Scientist: The surface this nanobody covers combines a patch of aromatic and aliphatic side chains with several aspartates. It belongs to a peptidase A2 domain-containing protein from Alicyclobacillaceae.

The target sequence, possibly a single domain of that protein, is: MRIEYSNGLLLASLTITYRGQSKIIDRMAIDTGAAHTIIVSDAVDDIGIAFKIGDPINRSFGVGGTDYAFEKTVDSLKFGEFQMTSKQLDFGQIDWDINGLIGLDILIPGRFLIDLDTMDITNKID

The starting nanobody is: QVQLQESGGGLVQPGGSLRLSCAASGFTSSRLISSWVRQAPGEGREWVSSIFVRSGRIYYDDSVKGRFTIARDNVKNTLYLLMDSLKSDDTAVYYCTTFTDTQERGIAKYVWGQGTQVTVSS

Modelled complex:
């Protein structure tokens, strides 16, 4: 999968499905310093992901700094060829002009290799 | 040690307006999410609106969207709910609540006020 290098960030797209509605979210920054994936809540308003009292609240660490996010479980997530079902994701705000951070909770289970020479991210097969 | 006190409730005619206030005292730097919740007699608690303190992002329940406005005054540590176009269905005790973070647990911790009565008499 192709990575875009823009303003010091490695950008890619992430697909999520929530209550049967799918969305491709572009401008997700690949962030090996983030323990958990976070999506900017504005990017998913149109598929009905919104805070509700009682939602779990998580503290997020990553390239955008520290903030607090609400958690929802999405039906599925696809990043490249890697897919997860019933995935807990964080939703909140990031001060940068990006739609979220792709963190270790996707990158490690997906066994991704980041090739900064070719600007590609791929799954390791072995 | 956050303590919350609501005020501004009362009796109002349908179509009328009220402004609720929620004064916060104690250690307020840990307030992360501030919310209004209401409870009608014999019913469960219903969420009304929330504001994320740092980002300013605001959420409303569909039943109040366009009629109610949540606002916060950071200098006074006061949360407001501006209620317009009130209906009899809005009759309830209104509570303010805030998420305070003394530990990272992945579960919201809410501190609650004692509530203020709003009655919309038809």
């Amino acid at each position: 999968m192709r990575i875009e290098y823009s303003n010091g960030l490695l950008l890619a797209s992430l697909t999520i499905t929530y209550r049967g509605q799918s969305k491709i979210i572009d401008r997700m920054a690949i962030d090996t310093g983030a323990a958990h994936t976070i999506i900017v809540s504005d990017a998913v308003d149109d598929i009905g992901i919104a805070f509700k009292i009682g939602d779990p609240i998580n503290r997020s660490f990553g390239v955008g700094g520290t903030d607090y996010a609400f958690e929802k479980t999405v039906d599925s997530l696809k990043f490249g060829e890697f897919q997860m079902t019933s995935k807990q994701l964080d939703f909140g705000q990031i001060d940068w002009d990006i739609n979220g951070l792709i963190g270790l909770d996707i990158l490690i289970p997906g066994r991704f290799l980041i090739d900064l020479d070719t600007m590609d991210i791929t799954n390791k097969i072995d | 040690q956050v303590q919350l006190q609501e005020s501004g409730g009362g009796l109002v005619q349908p179509g009328g307006s009220l402004r609720l206030s929620c004064a916060a005292s104690g250690f307020t730097s840990s307030r992360l999410i501030s919310s209004w919740v209401r409870q009608a007699p014999g019913e469960g608690r219903e969420w009304v609106s929330s504001i994320f303190v740092r980002s300013g992002r605001i959420y409303y329940d569909d039943s109040v969207k366009g009629r109610f406005t949540i606002a916060r005054d950071n200098v006074k540590n006061t949360l407001y709910l501006l209620m317009d176009s009130l209906k009899s269905d809005d009759t309830a005790v209104y509570y303010c609540t805030t998420f305070t973070d003394t530990q990272e647990r992945g579960i919201a911790k809410y501190v609650w006020g004692q509530g203020t009565q709003v009655t919309v008499s038809s």

How do they fit together?

Colleague: The structures are computed rather than measured, as is every verdict on whether a substitution strengthens, weakens or maintains binding. Numbering runs sequentially along each chain, without an antibody scheme. The binder's I33, S50, F52 and Y59 gather around target F51, while its R54 and R57 pair with aspartates. Each design alters the best one so far, the template.

Scientist: What does R57Q, in the binder's CDR2, do?

Colleague: It is predicted to impair binding. R57 forms a hydrogen bond with target S41 and salt bridges with D42 and D45. With glutamine, the nanobody cannot be placed reliably on the target. Losing the positive charge beside those aspartates is a likely cause, and the starting design remains the template.

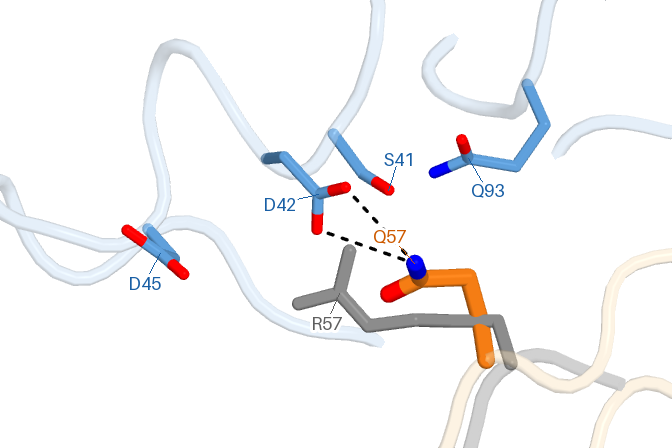
Binder R57Q near target S41, D42, D45 and Q93, with the old side chain gray, the new one orange and target residues blue. Here and below, any dashes link polar atoms that lie close in one sampled model; the discussion ignores those that don't recur across predictions.

Scientist: And R57K, at the same position?

Colleague: It scores above the start and becomes the template. Lysine keeps the salt bridges to target D42 and D45, though the S41 hydrogen bond goes, suggesting that charge matters more. Elsewhere, binder R31 and F99 replace L32 against target Y68, binder R54 settles against D67, and binder F52 leaves F70. Which shift helps is unclear.

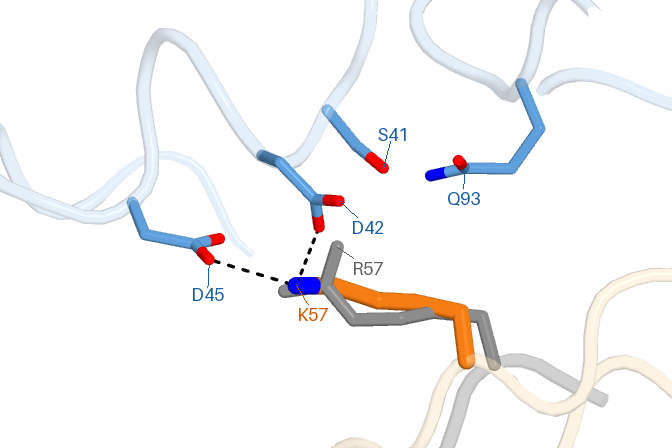
Binder R57K beside target S41, D42, D45 and Q93.

Scientist: How does I33T fare, in CDR1?

Colleague: Predicted binding is far weaker, so I33 stays. Isoleucine lies against target F51 and I57, whereas threonine holds no lasting contact. Binder F52 regains target F70, and binder D101 loses its packing against Y68. A smaller, more polar side chain probably fills this hydrophobic spot poorly.

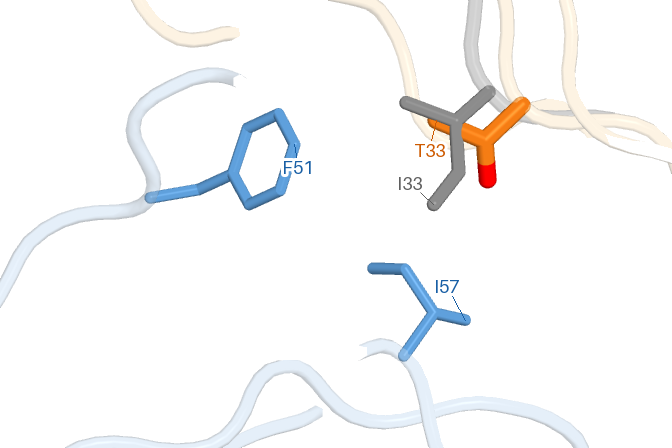
Binder I33T with target F51 and I57.

Scientist: Back in CDR2, what about K57T?

Colleague: It scores far below the template. Lysine pairs with target D42 and D45, but the threonine design has no dependable docked arrangement. Being short and neutral, threonine presumably offers neither the reach nor the charge those carboxylates favor.

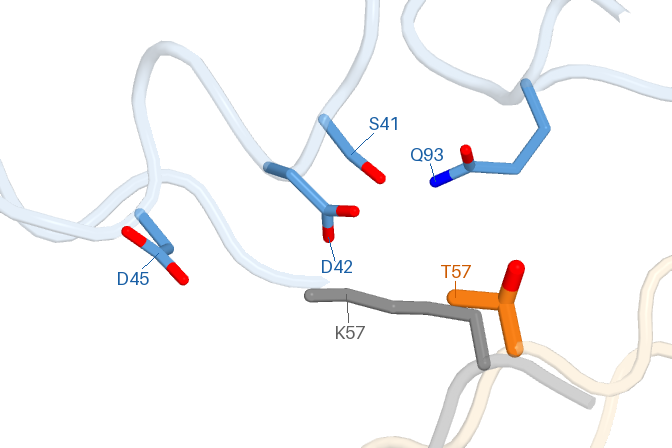
Binder K57T alongside target S41, D42, D45 and Q93.

Scientist: What happens with K57Y?

Colleague: That is predicted to be very damaging, and K57 is retained. The modelled placement is too uncertain to assign contacts. Tyrosine is large and can donate a hydrogen bond, but cannot reproduce lysine's salt bridges. Together with glutamine and threonine, it points to a need for positive charge here.

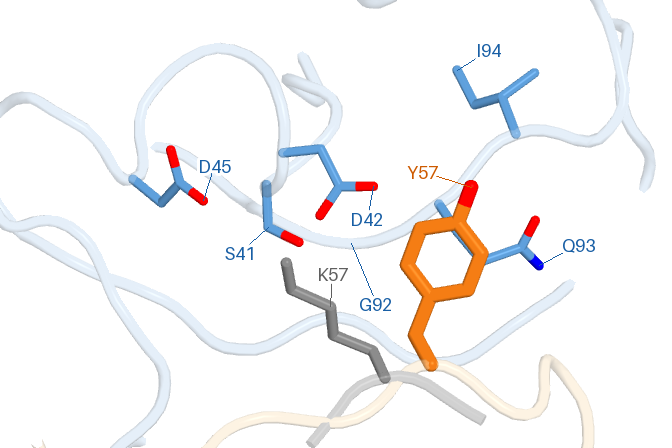
Binder K57Y among target S41, D42, D45, G92, Q93 and I94.

Scientist: How does L32I, in CDR1, compare?

Colleague: It is superior by the score and is carried forward. L32 has no persistent contact in the template, while isoleucine rests on target Y68. Branching nearer the backbone may present its hydrocarbon better to that ring. Meanwhile, binder F52 recovers target F70, binder R31 leaves Y68, and binder R54 gives up its packing on D67 and its hydrogen bond to the T66 backbone.

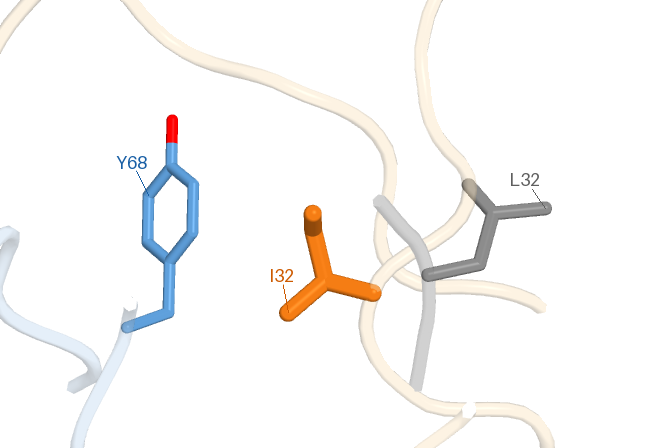
Binder L32I next to target Y68.

Scientist: What does reversing a charge in CDR3 with K109E do?

Colleague: It is predicted to be tolerated, scoring about level with the template, which stays unchanged. Neither lysine nor glutamate engages the target steadily, which may be why the sign of the charge matters so little.

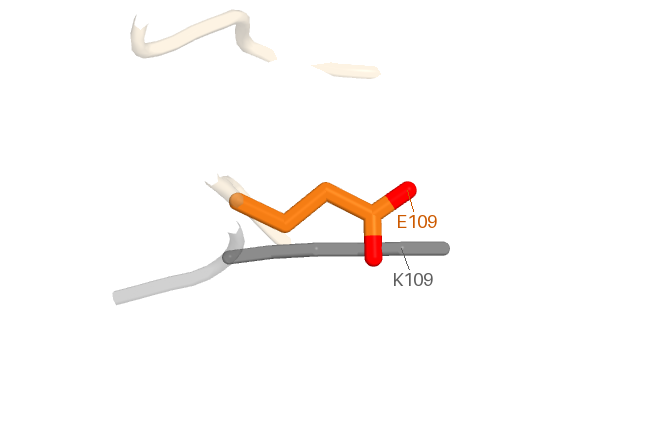
Binder K109E, with no target residue close enough to draw.

Scientist: And S35Y, at the end of CDR1?

Colleague: It is far inferior by the score and is dropped. Serine only grazes target I53, and with tyrosine no trustworthy binding position emerges. One plausible reading is that there is too little room for an aromatic ring.

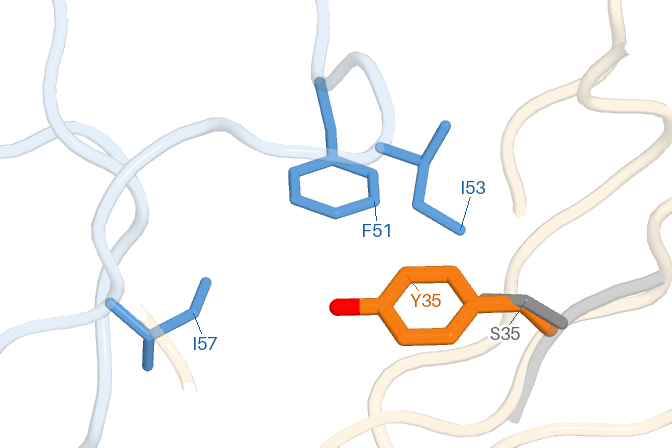
Binder S35Y near target F51, I53 and I57.

Scientist: What is the result of R54G in CDR2?

Colleague: It is predicted to impair binding severely, so R54 remains. In the current template, arginine forms salt bridges with target D67 and D95, and glycine offers no steady contact in their place. The lost attraction probably explains the result, although glycine could also loosen the loop.

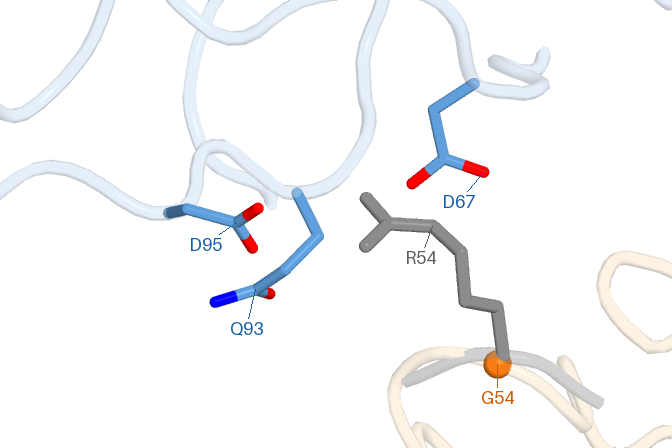
Binder R54G with target D67, Q93 and D95.

Scientist: Returning to CDR1, how about S35R?

Colleague: Predicted binding is much weaker, and serine stays. Its light touch on target I53 gives way to a complex whose geometry is uncertain. Arginine and tyrosine differ chemically but are both bulky, so crowding would account for either result.

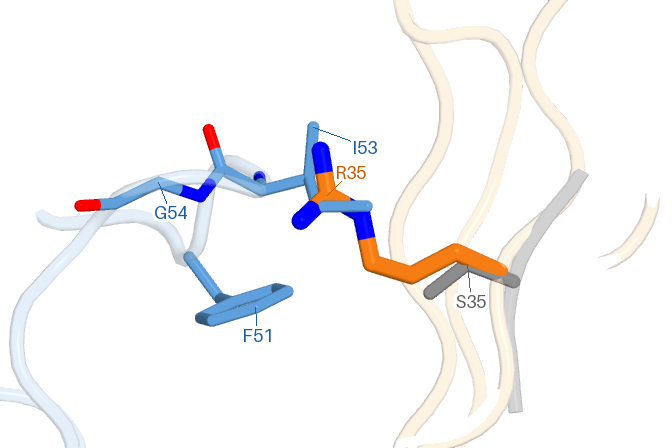
Binder S35R laid onto the template's pose, with target F51, I53 and G54.

Scientist: Where does S50G, in CDR2, rank?

Colleague: It scores below the template and is set aside. Serine sits against target F51, a contact glycine loses. Binder R54 gains a hydrogen bond to the target's T66 backbone and binder W112 meets I53, but these apparently do not compensate. Even a small side chain seems useful beside F51.

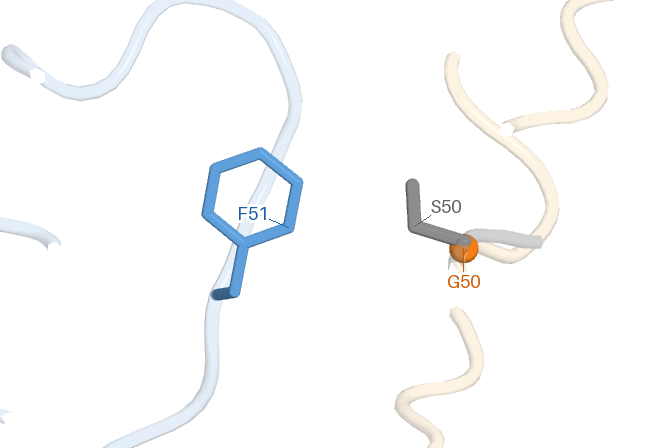
Binder S50G beside target F51.

Scientist: What comes of R31I in CDR1?

Colleague: It is predicted to be advantageous, and this design becomes the template. Neither the outgoing arginine nor the isoleucine keeps a steady hold on the target, so the contacts do not explain the gain.

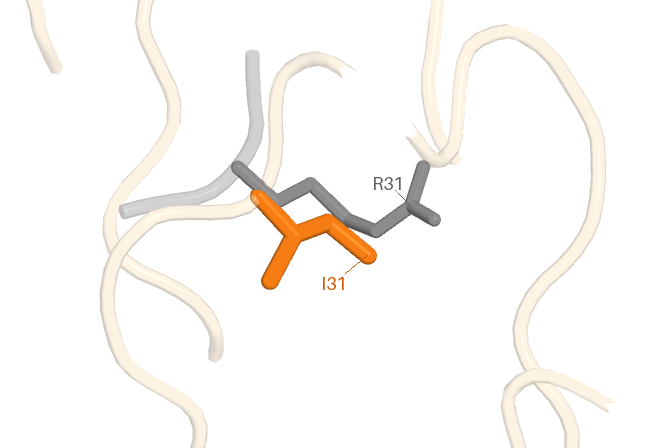
Binder R31I, without any target residue near enough to show.

Scientist: How does K109E behave on this template?

Colleague: Predicted binding is again essentially unchanged, and K109 is kept. As before, this CDR3 position has no consistent partner on the target with either charge.

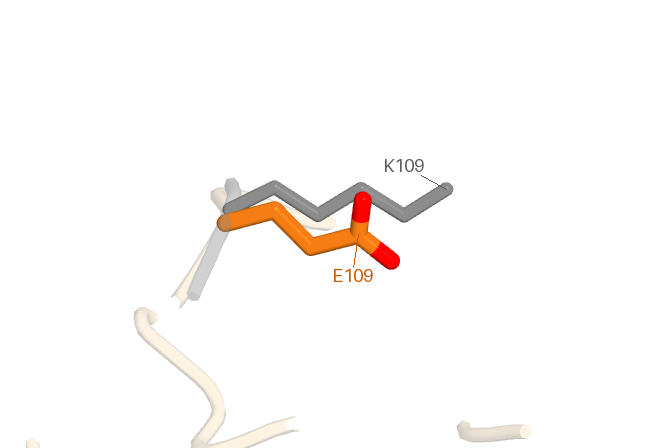
Binder K109E, with no target residue within drawing distance.

Scientist: And T102D, also in CDR3?

Colleague: It is predicted to be tolerated, with no clear gain, so the template stands. Neither threonine nor aspartate makes a lasting target contact. Nearby, binder Q103 gains a hydrogen bond to target Y68 while binder F99 loses contact with that ring, shifts that may offset each other.

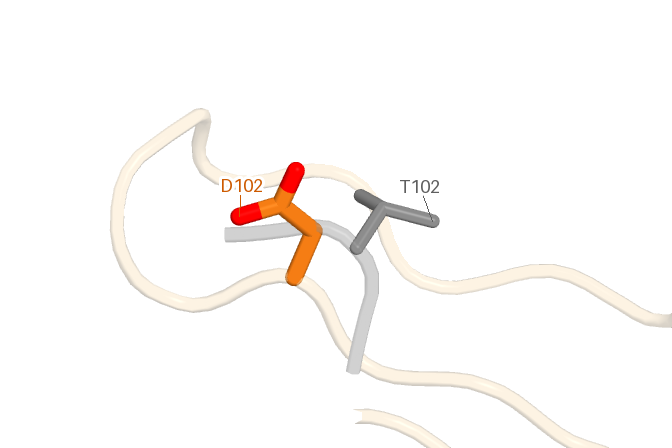
Binder T102D, with no target residue close enough to appear.

Scientist: What about I32T in CDR1?

Colleague: It scores far below the template, which keeps I32. Threonine still touches target Y68, and binder R54 even gains a hydrogen bond to the T66 backbone, so the contacts alone do not explain the drop. Threonine shares isoleucine's branching and leucine its hydrophobicity, yet both score lower, suggesting that this position benefits from the combination.

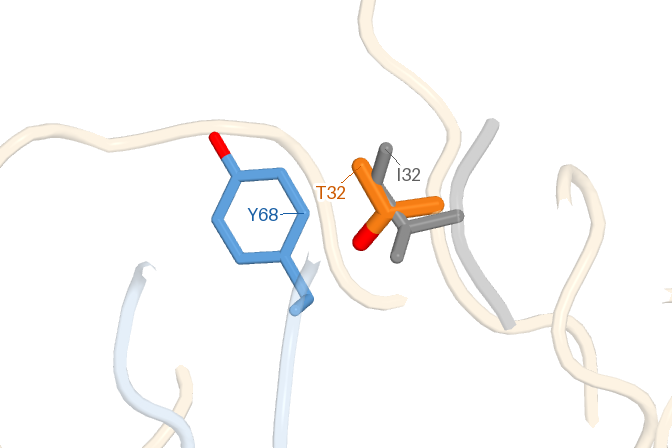
Binder I32T against target Y68.

Scientist: How does Y59M, in CDR2, turn out?

Colleague: It is predicted to be highly damaging and is not adopted. Methionine meets target A50, F51 and F70 just as tyrosine does, though binder F99 loses Y68. A flexible chain may fit those aromatic neighbors less well than a flat, rigid ring, even when the partners are the same.

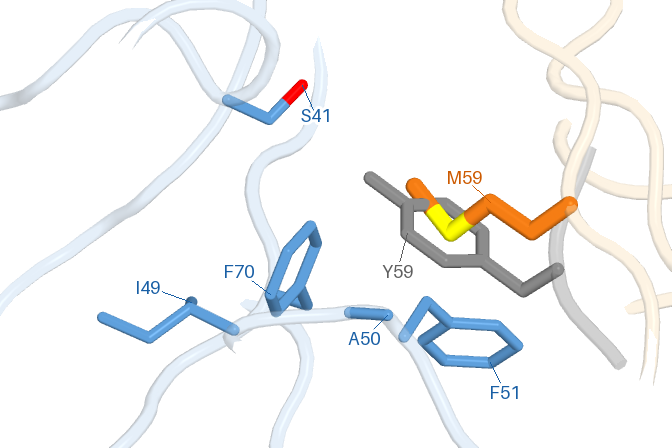
Binder Y59M amid target S41, I49, A50, F51 and F70.

Scientist: What does S50M do in that same loop?

Colleague: It is markedly inferior by the score, so S50 stays. Methionine preserves the contact with target F51, while binder F99 again parts from Y68. The extra bulk may disturb the surrounding fit. Since glycine also scores below serine, the space seems to suit a small side chain better than a long one or none.

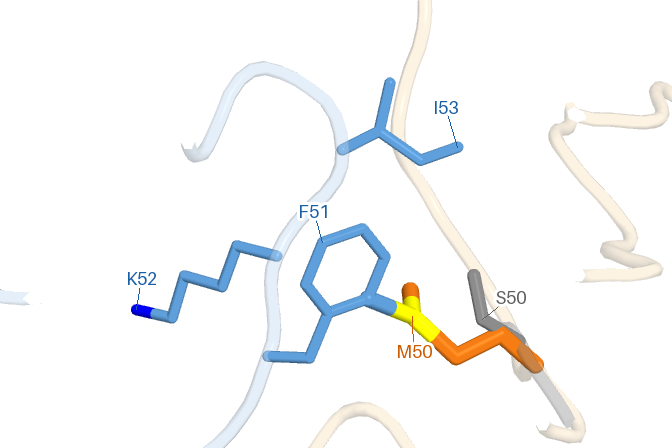
Binder S50M near target F51, K52 and I53.

Scientist: And F99V, in CDR3?

Colleague: Predicted binding is weaker, and the template keeps F99. Phenylalanine spans target I57 and Y68, whereas valine stays in touch with neither, presumably because it is too short. Binder A108 picks up target I57 and binder Y110 forms a hydrogen bond with the G54 backbone, apparently without making up for the ring.

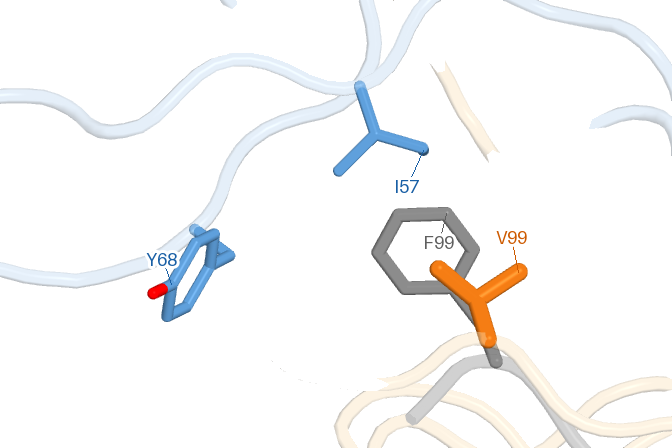
Binder F99V with target I57 and Y68.

Scientist: Which design is best overall?

Colleague: The one carrying R31I+L32I+R57K. It scores far above the start, and its interface is predicted with confidence.

Its sequence is: QVQLQESGGGLVQPGGSLRLSCAASGFTSSIIISSWVRQAPGEGREWVSSIFVRSGKIYYDDSVKGRFTIARDNVKNTLYLLMDSLKSDDTAVYYCTTFTDTQERGIAKYVWGQGTQVTVSS

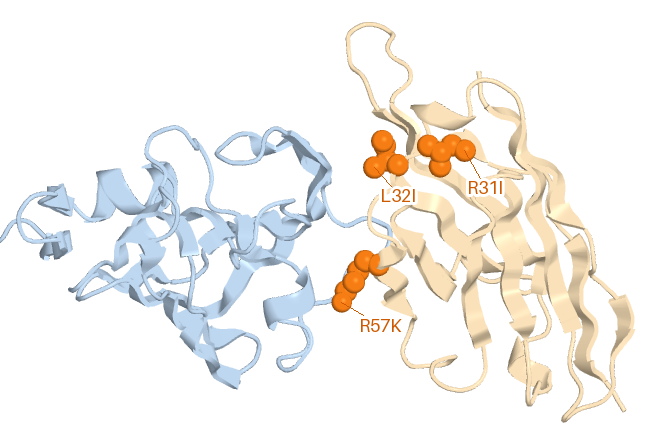
The whole final complex, with the target pale blue, the binder pale orange and the side chains of R31I+L32I+R57K as orange spheres.

Scientist: So what does this target want from a binder?

Colleague: The predictions favor positive charges facing its aspartates: binder R54 for target D67 and D95, and binder K57 for D42 and D45, where lysine outranks arginine.

They also favor closely fitted hydrophobic side chains. Binder I32 covers target Y68, and binder I33 covers F51 and I57. Rings suit binder Y59, against target A50, F51 and F70, and binder F99, against I57 and Y68. Serine is preferred over the alternatives tried at binder positions 35 and 50, and isoleucine over arginine at 31, for no evident reason. The binder's W47, F52, S55, D101 and Y110 complete the modelled interface, but their preferences are untested.

The predictions argue against neutral residues at binder positions 54 and 57, threonine at 32 or 33, removing the rings at 59 or 99, bulk at 35 or 50, and glycine at 50. Acidic residues at 102 and 109 are predicted to be tolerated, but bring no clear benefit.